# Shaping a minibinder against Mini-ribonuclease 3

The target is Mini-ribonuclease 3 from Negativicutes, a compact member of the RNase III family. The site is mostly helical, taking in the N-terminal helix, the helices beside it and a few adjoining loops.

Target sequence: MKFEQYQKMKDHVLTVCSEELAVQDPKLLHPVVLAYIGDAVFSLYVRLRLTPASSHVQVLHELASRMVSAVMQAKAMDALEGDLSDEEEQIARRGRNTKSTVPKSASVREYRQGTAFEALLGYLYLTQQKERLDDIMHRSFLLIQEAMLDERKAKKGK

The binder is an 84-residue protein with three helices.

Starting sequence: MSMEEAILLSFRQVLSQMKAVLEDKSLSKSELLFYLTTFFDDLQKLYVIAAANPDMTEEGIKEFLENKKEFLYYAEKIEERYNQ

The two are predicted to dock like this:
């Protein structure tokens, strides 16, 4: 990345941060926007729950990054299917069906499910469904913790 | 923990990371640019979440804005180092 490209991004961010967030019907927002918000919300949730572990900053960053990975978000999204309202299912489907560049080395399915998960969380945040959002994030966090523990046991052998 | 508390704590963590970047004299120009980009992405995320949170108190908004001033100061110092 060149410094000029950074400066353009910086100017964009500062412009966005000087404007009031225009309230639109969250159902009308593009799923990429919802997923961006959901990524921020879940990342915040995970980071704060890992901090009491008293790990080194680098270890905490590594753990948080693994927990919010597309692989883990796909597992969380899979576990939520069957438990979603019709409205929630529509939002998740829009996130899953987003037309975007597919990473060459990543699972298409995991990427799409991760985007669905993040779009759902962004929607719940913007519509102020605090109890539902917290329930989903809590259940997802616990499921992801278990998945990471199972991976450690498998790598250790036996 | 409330969403306001979470937002402010995360912002303070970002500021702490910016201080660590300024203190690490071994970072290359490309690493400084990577961190600058990452920090401004963090700022945008925090702003969007805070702006969408109707439960932000006057005290929380004041701390958020004070943290933004400190953020911009550190970003300027990292840019100055990049341009040396």
């Amino acid at each position: 990345m060149k410094f000029e490209q950074y400066q353009k991004m910086k100017d964009h961010v500062l412009t966005v941060c000087s404007e009031e967030l225009a309230v639109q019907d969250p159902k009308l927002l593009h799923p990429v926007v919802l997923a961006y918000i959901g990524d921020a919300v879940f990342s915040l949730y995970v980071r704060l729950r890992l901090t009491p572990a008293s790990s080194h900053v680098q270890v905490l960053h590594e753990l948080a990054s693994r927990m919010v990975s597309a692989v883990m978000q796909a597992k969380a999204m899979d576990a939520l299917e069957g438990d979603l309202s019709d409205e929630e299912e529509q939002i998740a489907r829009r996130g899953r069906n987003t037309k975007s560049t597919v990473p060459k080395s990543a699972s298409v399915r995991e990427y799409r499910q991760g985007t669905a998960f993040e779009a759902l969380l962004g929607y719940l945040y913007l519509t102020q469904q605090k109890e539902r959002l917290d329930d989903i994030m809590h259940r997802s966090f616990l499921l992801i913790q278990e998945a990471m523990l199972d991976e450690r046991k498998a790598k250790k052998g036996k | 923990m409330s969403m306001e508390e979470a937002i402010l704590l995360s912002f303070r963590q970002v500021l702490s990371q910016m201080k660590a970047v300024l203190e690490d004299k071994s970072l290359s120009k490309s690493e400084l640019l990577f961190y600058l980009t990452t920090f401004f992405d963090d700022l945008q995320k925090l702003y969007v979440i805070a702006a969408a949170n109707p439960d932000m108190t006057e005290e929380g908004i004041k701390e958020f804005l004070e943290n933004k001033k400190e953020f911009l100061y550190y970003a300027e110092k990292i840019e100055e180092r990049y341009n040396q």

All structures here are computed, and each effect on binding is estimated from the modelled interface rather than measured. Every round mutates the parent sequence, meaning the best design so far, and mutations carry forward only when the variant improves on it.

## The rim of the interface

Round 1 combines L33I in helix 2 with L72P in helix 3. The binder's Leu33 lies against target Met1, Lys2, Phe3 and Tyr6, while Leu72 only grazes target Leu14. The pair is predicted to be neutral, and the parent sequence stays. Ile33 keeps all those partners but Lys2, and Pro72 has no stable contact. Proline usually strains a helix, but no net cost shows here.

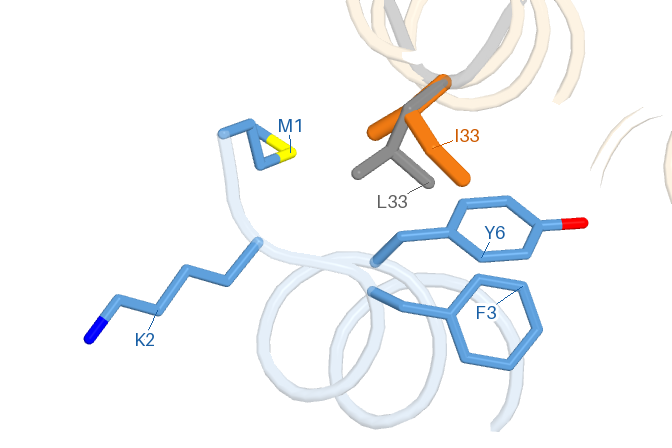
L33I beside target Met1, Lys2, Phe3 and Tyr6, with the old binder laid onto the new pose, the old side chain gray, the new one orange and target residues blue. Each close-up shows one of several predicted models, with close polar atoms joined by dashes; the text counts only contacts that most of the models share.

Round 2 makes M3I and Y47I. Met3, in binder helix 1, rests on target Tyr125, and Tyr47, in helix 2, lies on target Cys17 and hydrogen-bonds to its backbone. The result is predicted to be deleterious. Ile3 touches target Tyr125 and Gln128, and Ile47 still meets Cys17 but has no hydroxyl to donate. That missing bond may matter, as may the loss of a salt bridge between binder Asp55 and target Lys130.

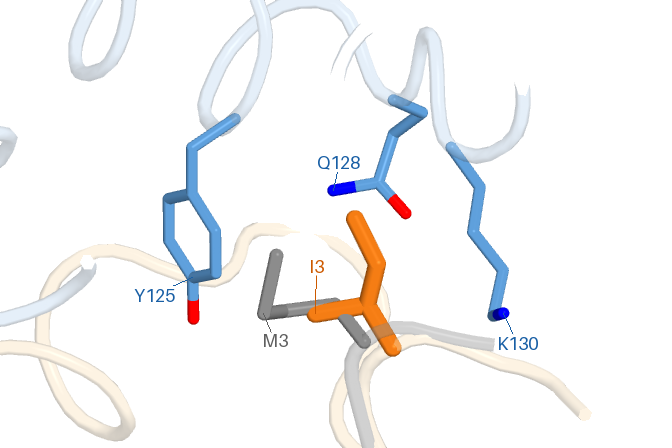
M3I near target Tyr125, Gln128 and Lys130, with the old binder laid onto the new pose.

Round 3 brings M3K, L33H, L36Y and Y82E. Met3 contacts target Tyr125, while the other three cover the target's N-terminal end, both leucines touching its Tyr6 and Tyr82 its Phe3. This set is predicted to be strongly deleterious, and the binder can no longer be placed reliably. Putting charged or more polar groups on several hydrophobic contacts at once is a plausible cause.

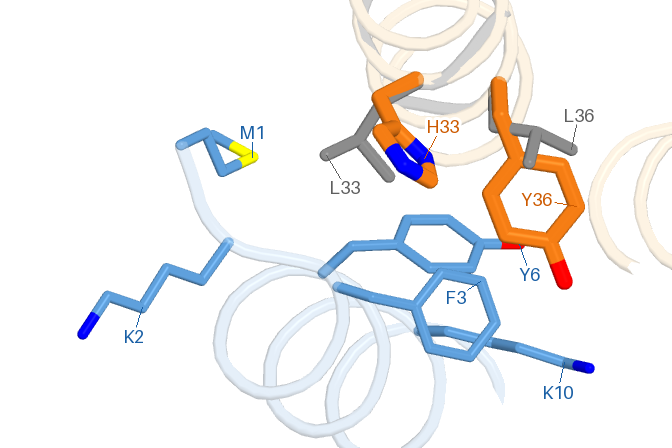
L33H and L36Y laid onto the parent's pose, near target Phe3, Tyr6 and Lys10.

## Helix 2 and the middle of the site

In round 4 the mutations are V48E and Y82F. Binder Val48 brushes target Leu21 and Ile37, and Tyr82, in helix 3, leans on target Phe3. Together they are predicted to be deleterious. Glu48 makes only glancing contact with target Tyr36 and Ile37, Phe82 keeps Phe3, and binder Ala52 leaves target Tyr125. An unpartnered carboxylate in nonpolar surroundings may be responsible, though the lost hydroxyl cannot be excluded.

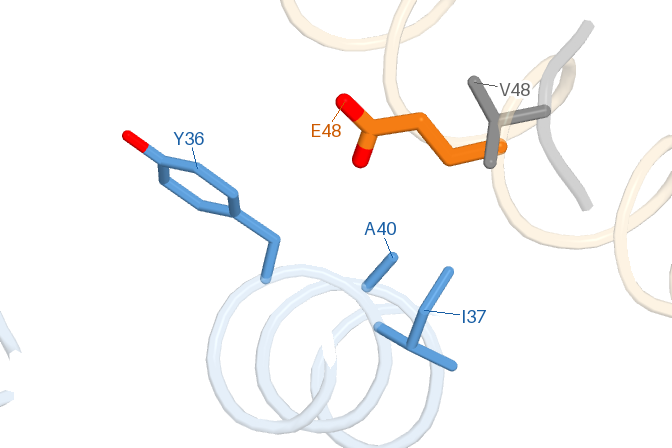
V48E beside target Tyr36, Ile37 and Ala40.

Round 5 pairs I49L with E79K. Binder Ile49 sits on target Ala40, Val41 and Tyr125, with a backbone hydrogen bond to that tyrosine. Glu79, in helix 3, hydrogen-bonds to target Tyr6 and forms a salt bridge with Lys10. The variant is predicted to be beneficial and becomes the parent sequence. Leu49 keeps the old contacts and also reaches target Leu44, and binder Gln17 gains a hydrogen bond to target His61. Lys79 moves onto target Phe3, close to the like charge of Lys10. Leucine branches farther from the backbone than isoleucine, so a better fit may outweigh the lost salt bridge.

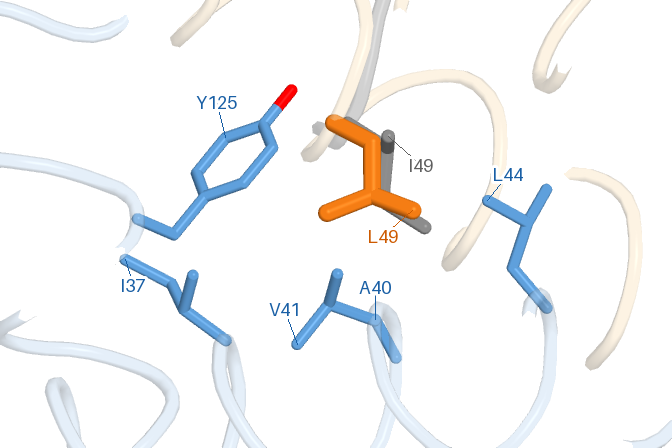
I49L among target Ala40, Val41, Leu44 and Tyr125.

Round 6 introduces L33Q and K45Q. Binder Leu33 covers target Lys2, Phe3 and Tyr6, and Lys45 pairs with target Asp39 while lying across Ala40. The change is predicted to be deleterious. Gln33 finds no lasting partner, Gln45 retains only Ala40, and the binder shifts, drawing its Phe40 off target Lys10 and Val13. Either the lost hydrophobic cover or the lost charge pair could account for this.

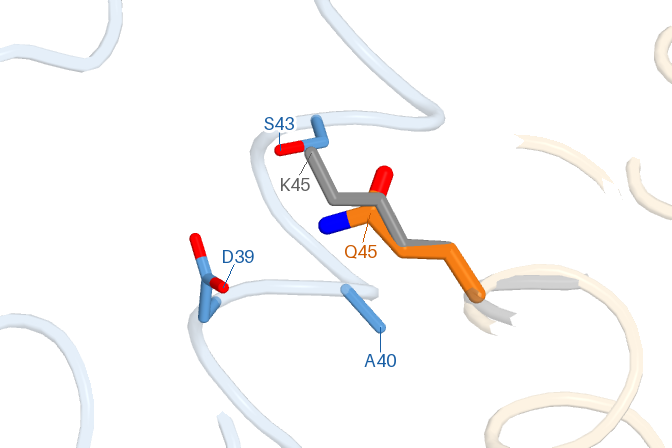
K45Q near target Asp39, Ala40 and Ser43, with the old binder laid onto the new pose.

## Helix 1 alongside helix 2

Round 7 tries S10W and L43D. Ser10, in binder helix 1, hydrogen-bonds to target Arg47, and Leu43, in helix 2, touches target Val13 and Cys17. This combination is predicted to be beneficial, and both mutations carry forward. Trp10 spreads over target Ser43, Leu44 and Arg47, while Asp43 makes no steady contact. The pose shifts, bringing binder Ala6 onto target Leu44 and loosening contacts with target Tyr6. The broad indole probably supplies the gain, although it is not tested alone.

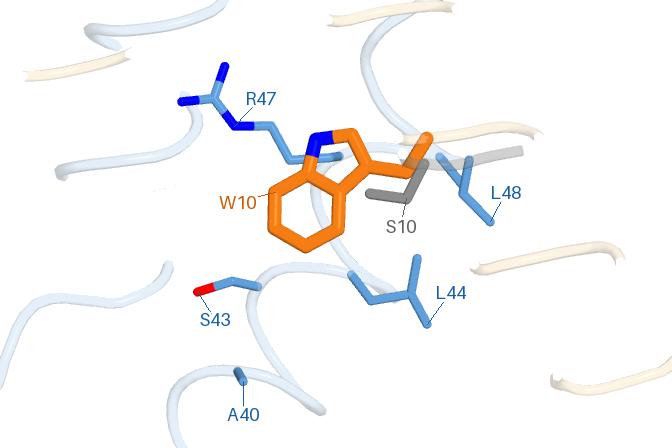
S10W beside target Ser43, Leu44, Arg47 and Leu48.

Round 8 makes A6L, K45L, Y47F and P54K. In the parent, Ala6 meets target Leu44, Lys45 bonds to target Asp39 and Ser43, Tyr47 rests on target Leu14, and the loop residue Pro54 touches target Gln128. The effect is predicted to be strongly deleterious, with no convincing arrangement of the complex. Leucine cannot replace the lysine's polar bonds and may crowd position 6, but the contributions cannot be separated.

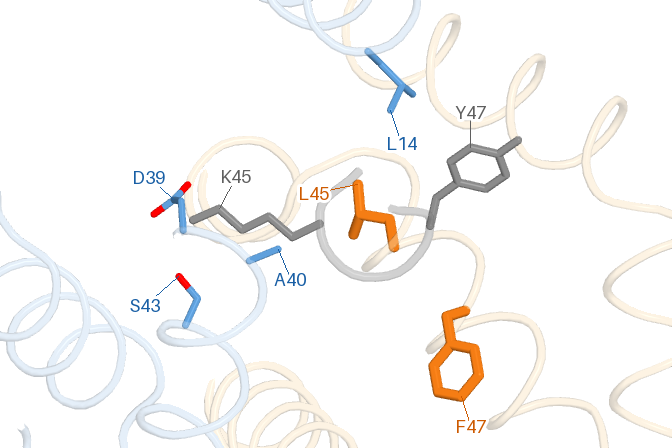
K45L and Y47F laid onto the parent's pose, with target Leu14, Asp39, Ala40 and Ser43.

Round 9 shortens two side chains through Q13N and L49A. Binder Gln13 hydrogen-bonds to target Thr51, and Leu49 occupies the patch formed by target Ala40, Val41, Leu44 and Tyr125. The pair is predicted to be strongly deleterious, leaving the binding mode uncertain. Alanine would leave much of that patch uncovered, and asparagine may fall short of Thr51.

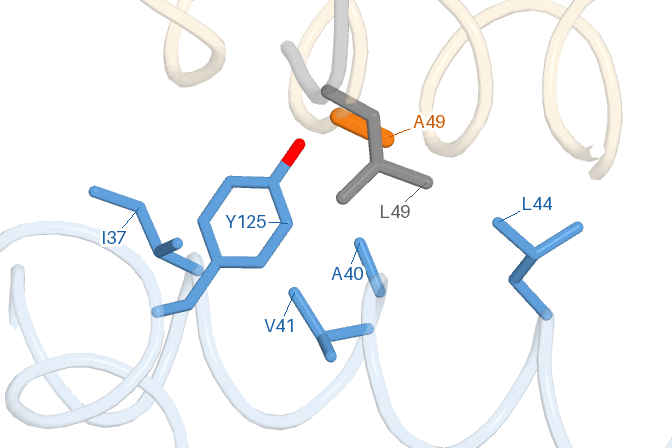
L49A among target Ala40, Val41, Leu44 and Tyr125.

## The two ends of helix 2

Round 10 combines I7F, Y35L, N53L and P54R. Binder Ile7 skims target Leu44 and Tyr125, and Tyr35 lies on target Val57 and Gln58. In the loop after helix 2, Asn53 grazes target Tyr125 and Pro54 meets Gln128. These mutations are predicted to be strongly deleterious. No dependable pose emerges, so contacts offer no explanation, though replacing proline could loosen the loop.

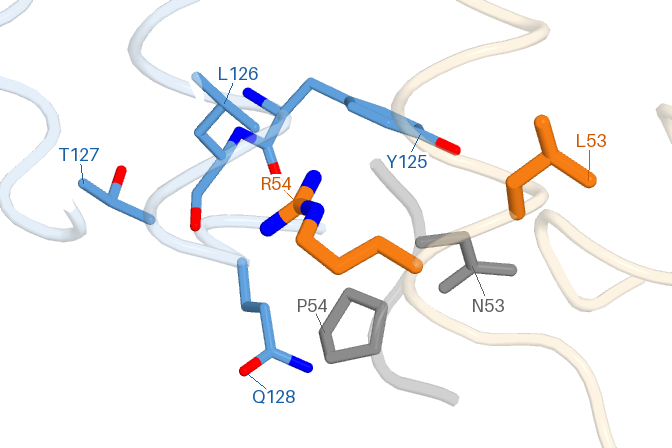
P54R and N53L laid onto the parent's pose, near target Tyr125, Leu126, Thr127 and Gln128.

Round 11 changes adjacent threonines with T37V and T38A. The first touches target Phe3 and Tyr6, the second target His61. The outcome is predicted to be neutral, so neither is kept. Val37 has no persistent contact and Ala38 scarcely reaches His61, while binder Tyr35 gains a hydrogen bond to the backbone of target Gln58. The threonine contacts seem either minor or easily offset.

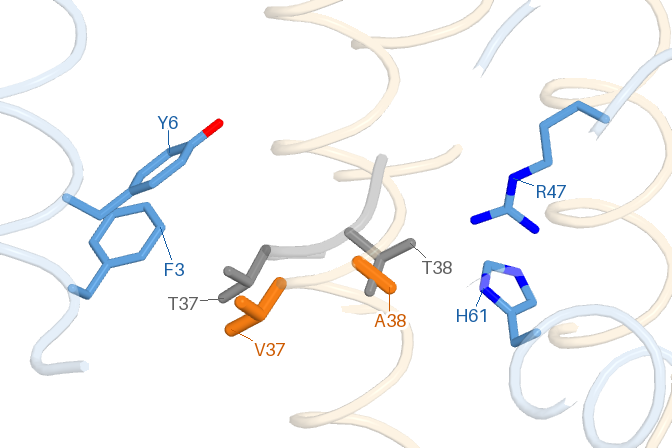
T37V and T38A with target Phe3, Tyr6, Arg47 and His61.

In round 12, Y35I replaces the ring lying on target Val57 and Gln58, and K79Q replaces a lysine that now just brushes target Phe3. This too is predicted to be neutral, and the parent stands. Both new side chains touch the target only lightly, but binder Phe34 and Phe39 take up Gln58 and Val57 respectively, which may compensate.

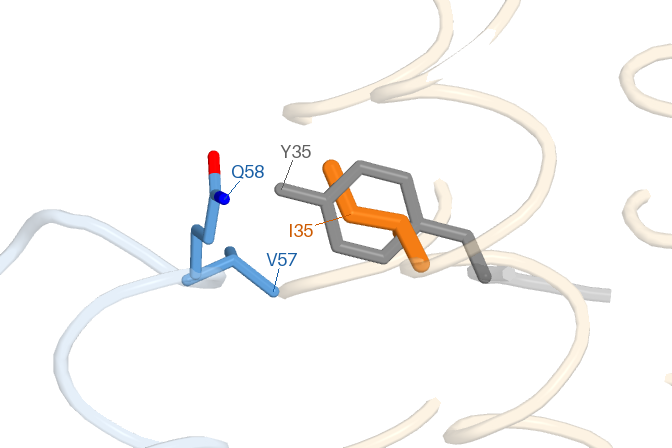
Y35I beside target Val57 and Gln58.

Round 13 runs along helix 2 with Y35F, T38S, Y47N and L49A. Tyr35 contacts target Val57 and Gln58, Thr38 target His61, Tyr47 target Leu14, and Leu49 the patch around target Val41. The variant is predicted to be strongly deleterious and has no trustworthy pose. It shares L49A with round 9, which suggests that this position needs bulk, although other mutations accompany it both times.

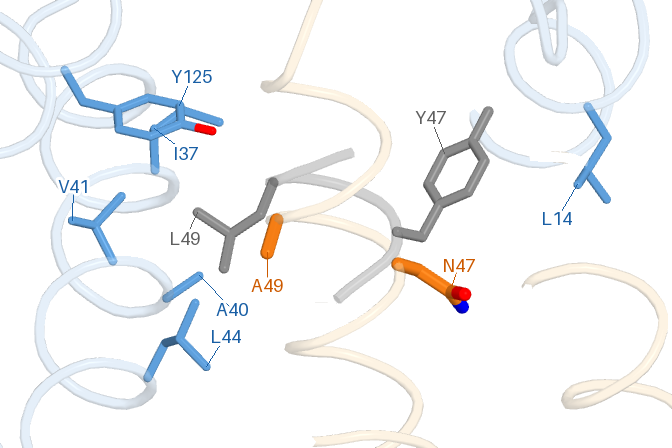
L49A and Y47N with target Leu14, Ala40, Val41, Leu44 and Tyr125.

## Polar contacts across the site

Round 14 consists of Q13F and N53D. Binder Gln13 lies against target Thr51 and hydrogen-bonds to it, whereas Asn53 hardly meets target Tyr125. The pair is predicted to be strongly deleterious. Phe13 touches target Thr51 and Leu60 but cannot form the bond, and Asp53 remains marginal. Extra nonpolar contact may be a poor substitute for the amide, though the new charge in the loop could also contribute.

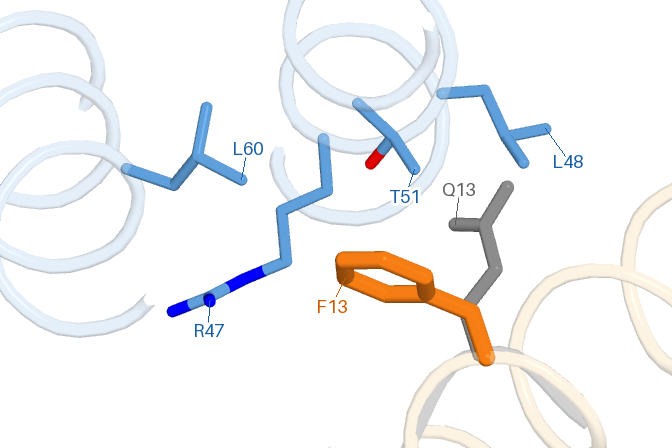
Q13F among target Arg47, Leu48, Thr51 and Leu60.

Round 15 makes L9K, Y35F, Q44E and the reversion K79E. Beforehand, Leu9 rests on target Leu48, Tyr35 on target Val57 and Gln58, and Gln44 on target Lys10, with Lys79 grazing target Phe3. The set is predicted to be beneficial and becomes the parent sequence. Lys9 and Phe35 keep the same partners. Glu44 hydrogen-bonds to target His12 and Tyr36, and Glu79 recovers its bonds to target Tyr6 and Lys10. The binder shifts, returning its Leu33 and Leu36 to Tyr6. The two carboxylates are the likeliest source of the gain, since each finds suitable donors.

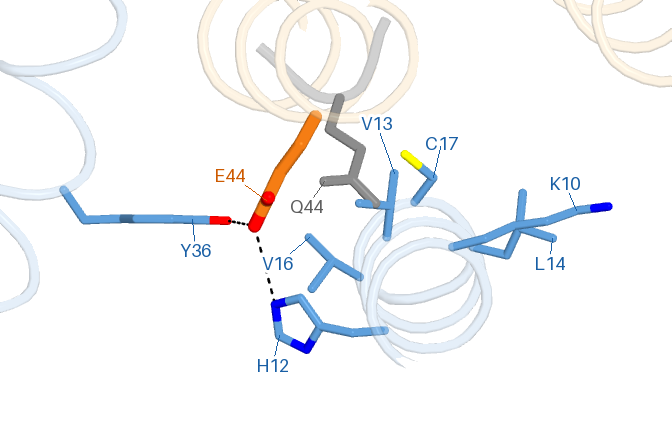
Q44E near target Lys10, His12, Val13 and Tyr36.

Round 16 brings K9M, A52S, E79G and Y82F. Lys9 touches target Leu48, Ala52 target Tyr125, and Tyr82 target Phe3, while Glu79 holds target Tyr6 and Lys10. The result is predicted to be deleterious. Met9 keeps Leu48, but Ser52 makes only faint contacts, and Gly79 and Phe82 have no steady ones. As the pose shifts, binder Leu33 also loses target Lys2, Phe3 and Tyr6. Broad disengagement from the target's N-terminal end is a likely reason, perhaps aided by glycine weakening helix 3.

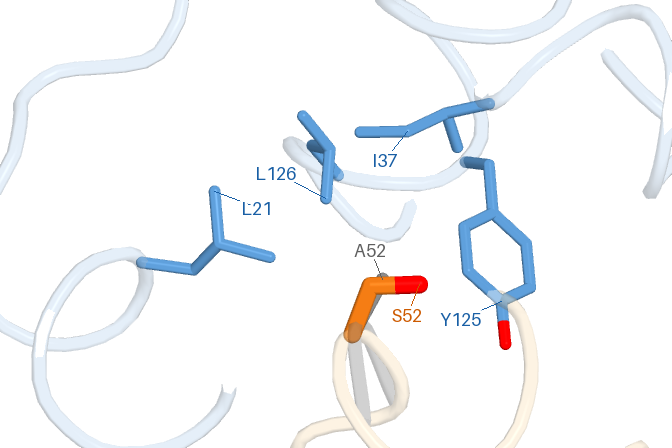
A52S near target Leu21, Ile37, Tyr125 and Leu126, with the old binder laid onto the new pose.

Round 17 tries K9M, W10Y, Q13F and D43I. Lys9 meets target Leu48, Trp10 covers target Ser43, Leu44 and Arg47, Gln13 bonds to target Thr51, and Asp43 skims target Val13 and Cys17. The combination is predicted to be deleterious. Met9 and Ile43 leave their contacts unchanged. Tyr10 trades Ser43 for Leu48 and Thr51, and Phe13 again reaches target Leu60 without the Thr51 bond. Binder Lys45 also loses its hydrogen bond to Ser43, so the cost may lie in these polar links.

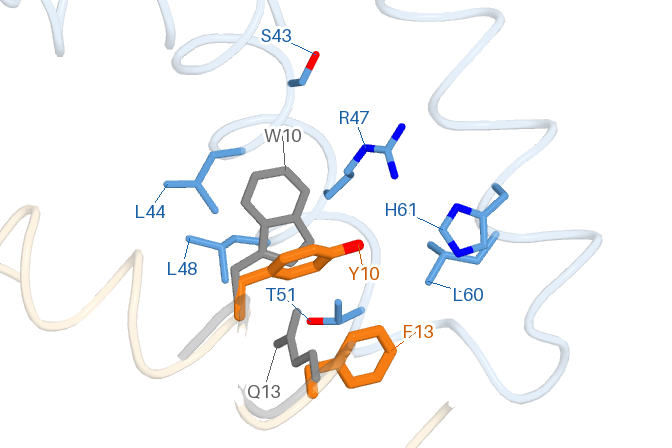
W10Y and Q13F with target Ser43, Leu44, Arg47, Leu48, Thr51 and Leu60.

## The whole interface

The best design is the one from round 15. It carries L9K, S10W, Y35F, L43D, Q44E and I49L, and is predicted to be far better than the start, with a confidently modelled interface.

Final sequence: MSMEEAILKWFRQVLSQMKAVLEDKSLSKSELLFFLTTFFDDDEKLYVLAAANPDMTEEGIKEFLENKKEFLYYAEKIEERYNQ

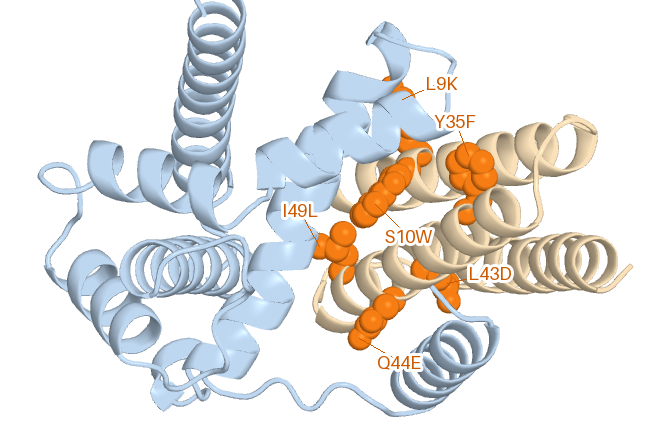
The final complex, with the target pale blue, the binder pale orange and side chains that differ from the start as orange spheres.

Every round changes several residues, so preferences at single positions are inferences. The predictions favor a hydrophobic centre, with binder Leu49 on target Ala40, Val41, Leu44 and Tyr125, and binder Trp10 across target Ser43, Leu44 and Arg47. A second patch, made of binder Leu33, Leu36, Phe40 and Tyr82, covers the target's N-terminal helix.

Around these, the predictions favor matched polar groups: lysine at binder position 45 for target Asp39, glutamine at 13 for target Thr51, and glutamate at 44 for target His12 and Tyr36. Glutamate at 79 suits target Tyr6 and Lys10, although one improved design does without it. Binder positions 35, 37, 38 and 43 appear more forgiving.

The changes to avoid, as modelled, are shrinking binder Leu49 to alanine, removing the charge of Lys45, making Leu33 polar and trading the hydrogen bond of Gln13 for bulk. Binder Tyr47, Pro54 and Tyr82 are also best retained, since every variant replacing one of them is predicted to be deleterious.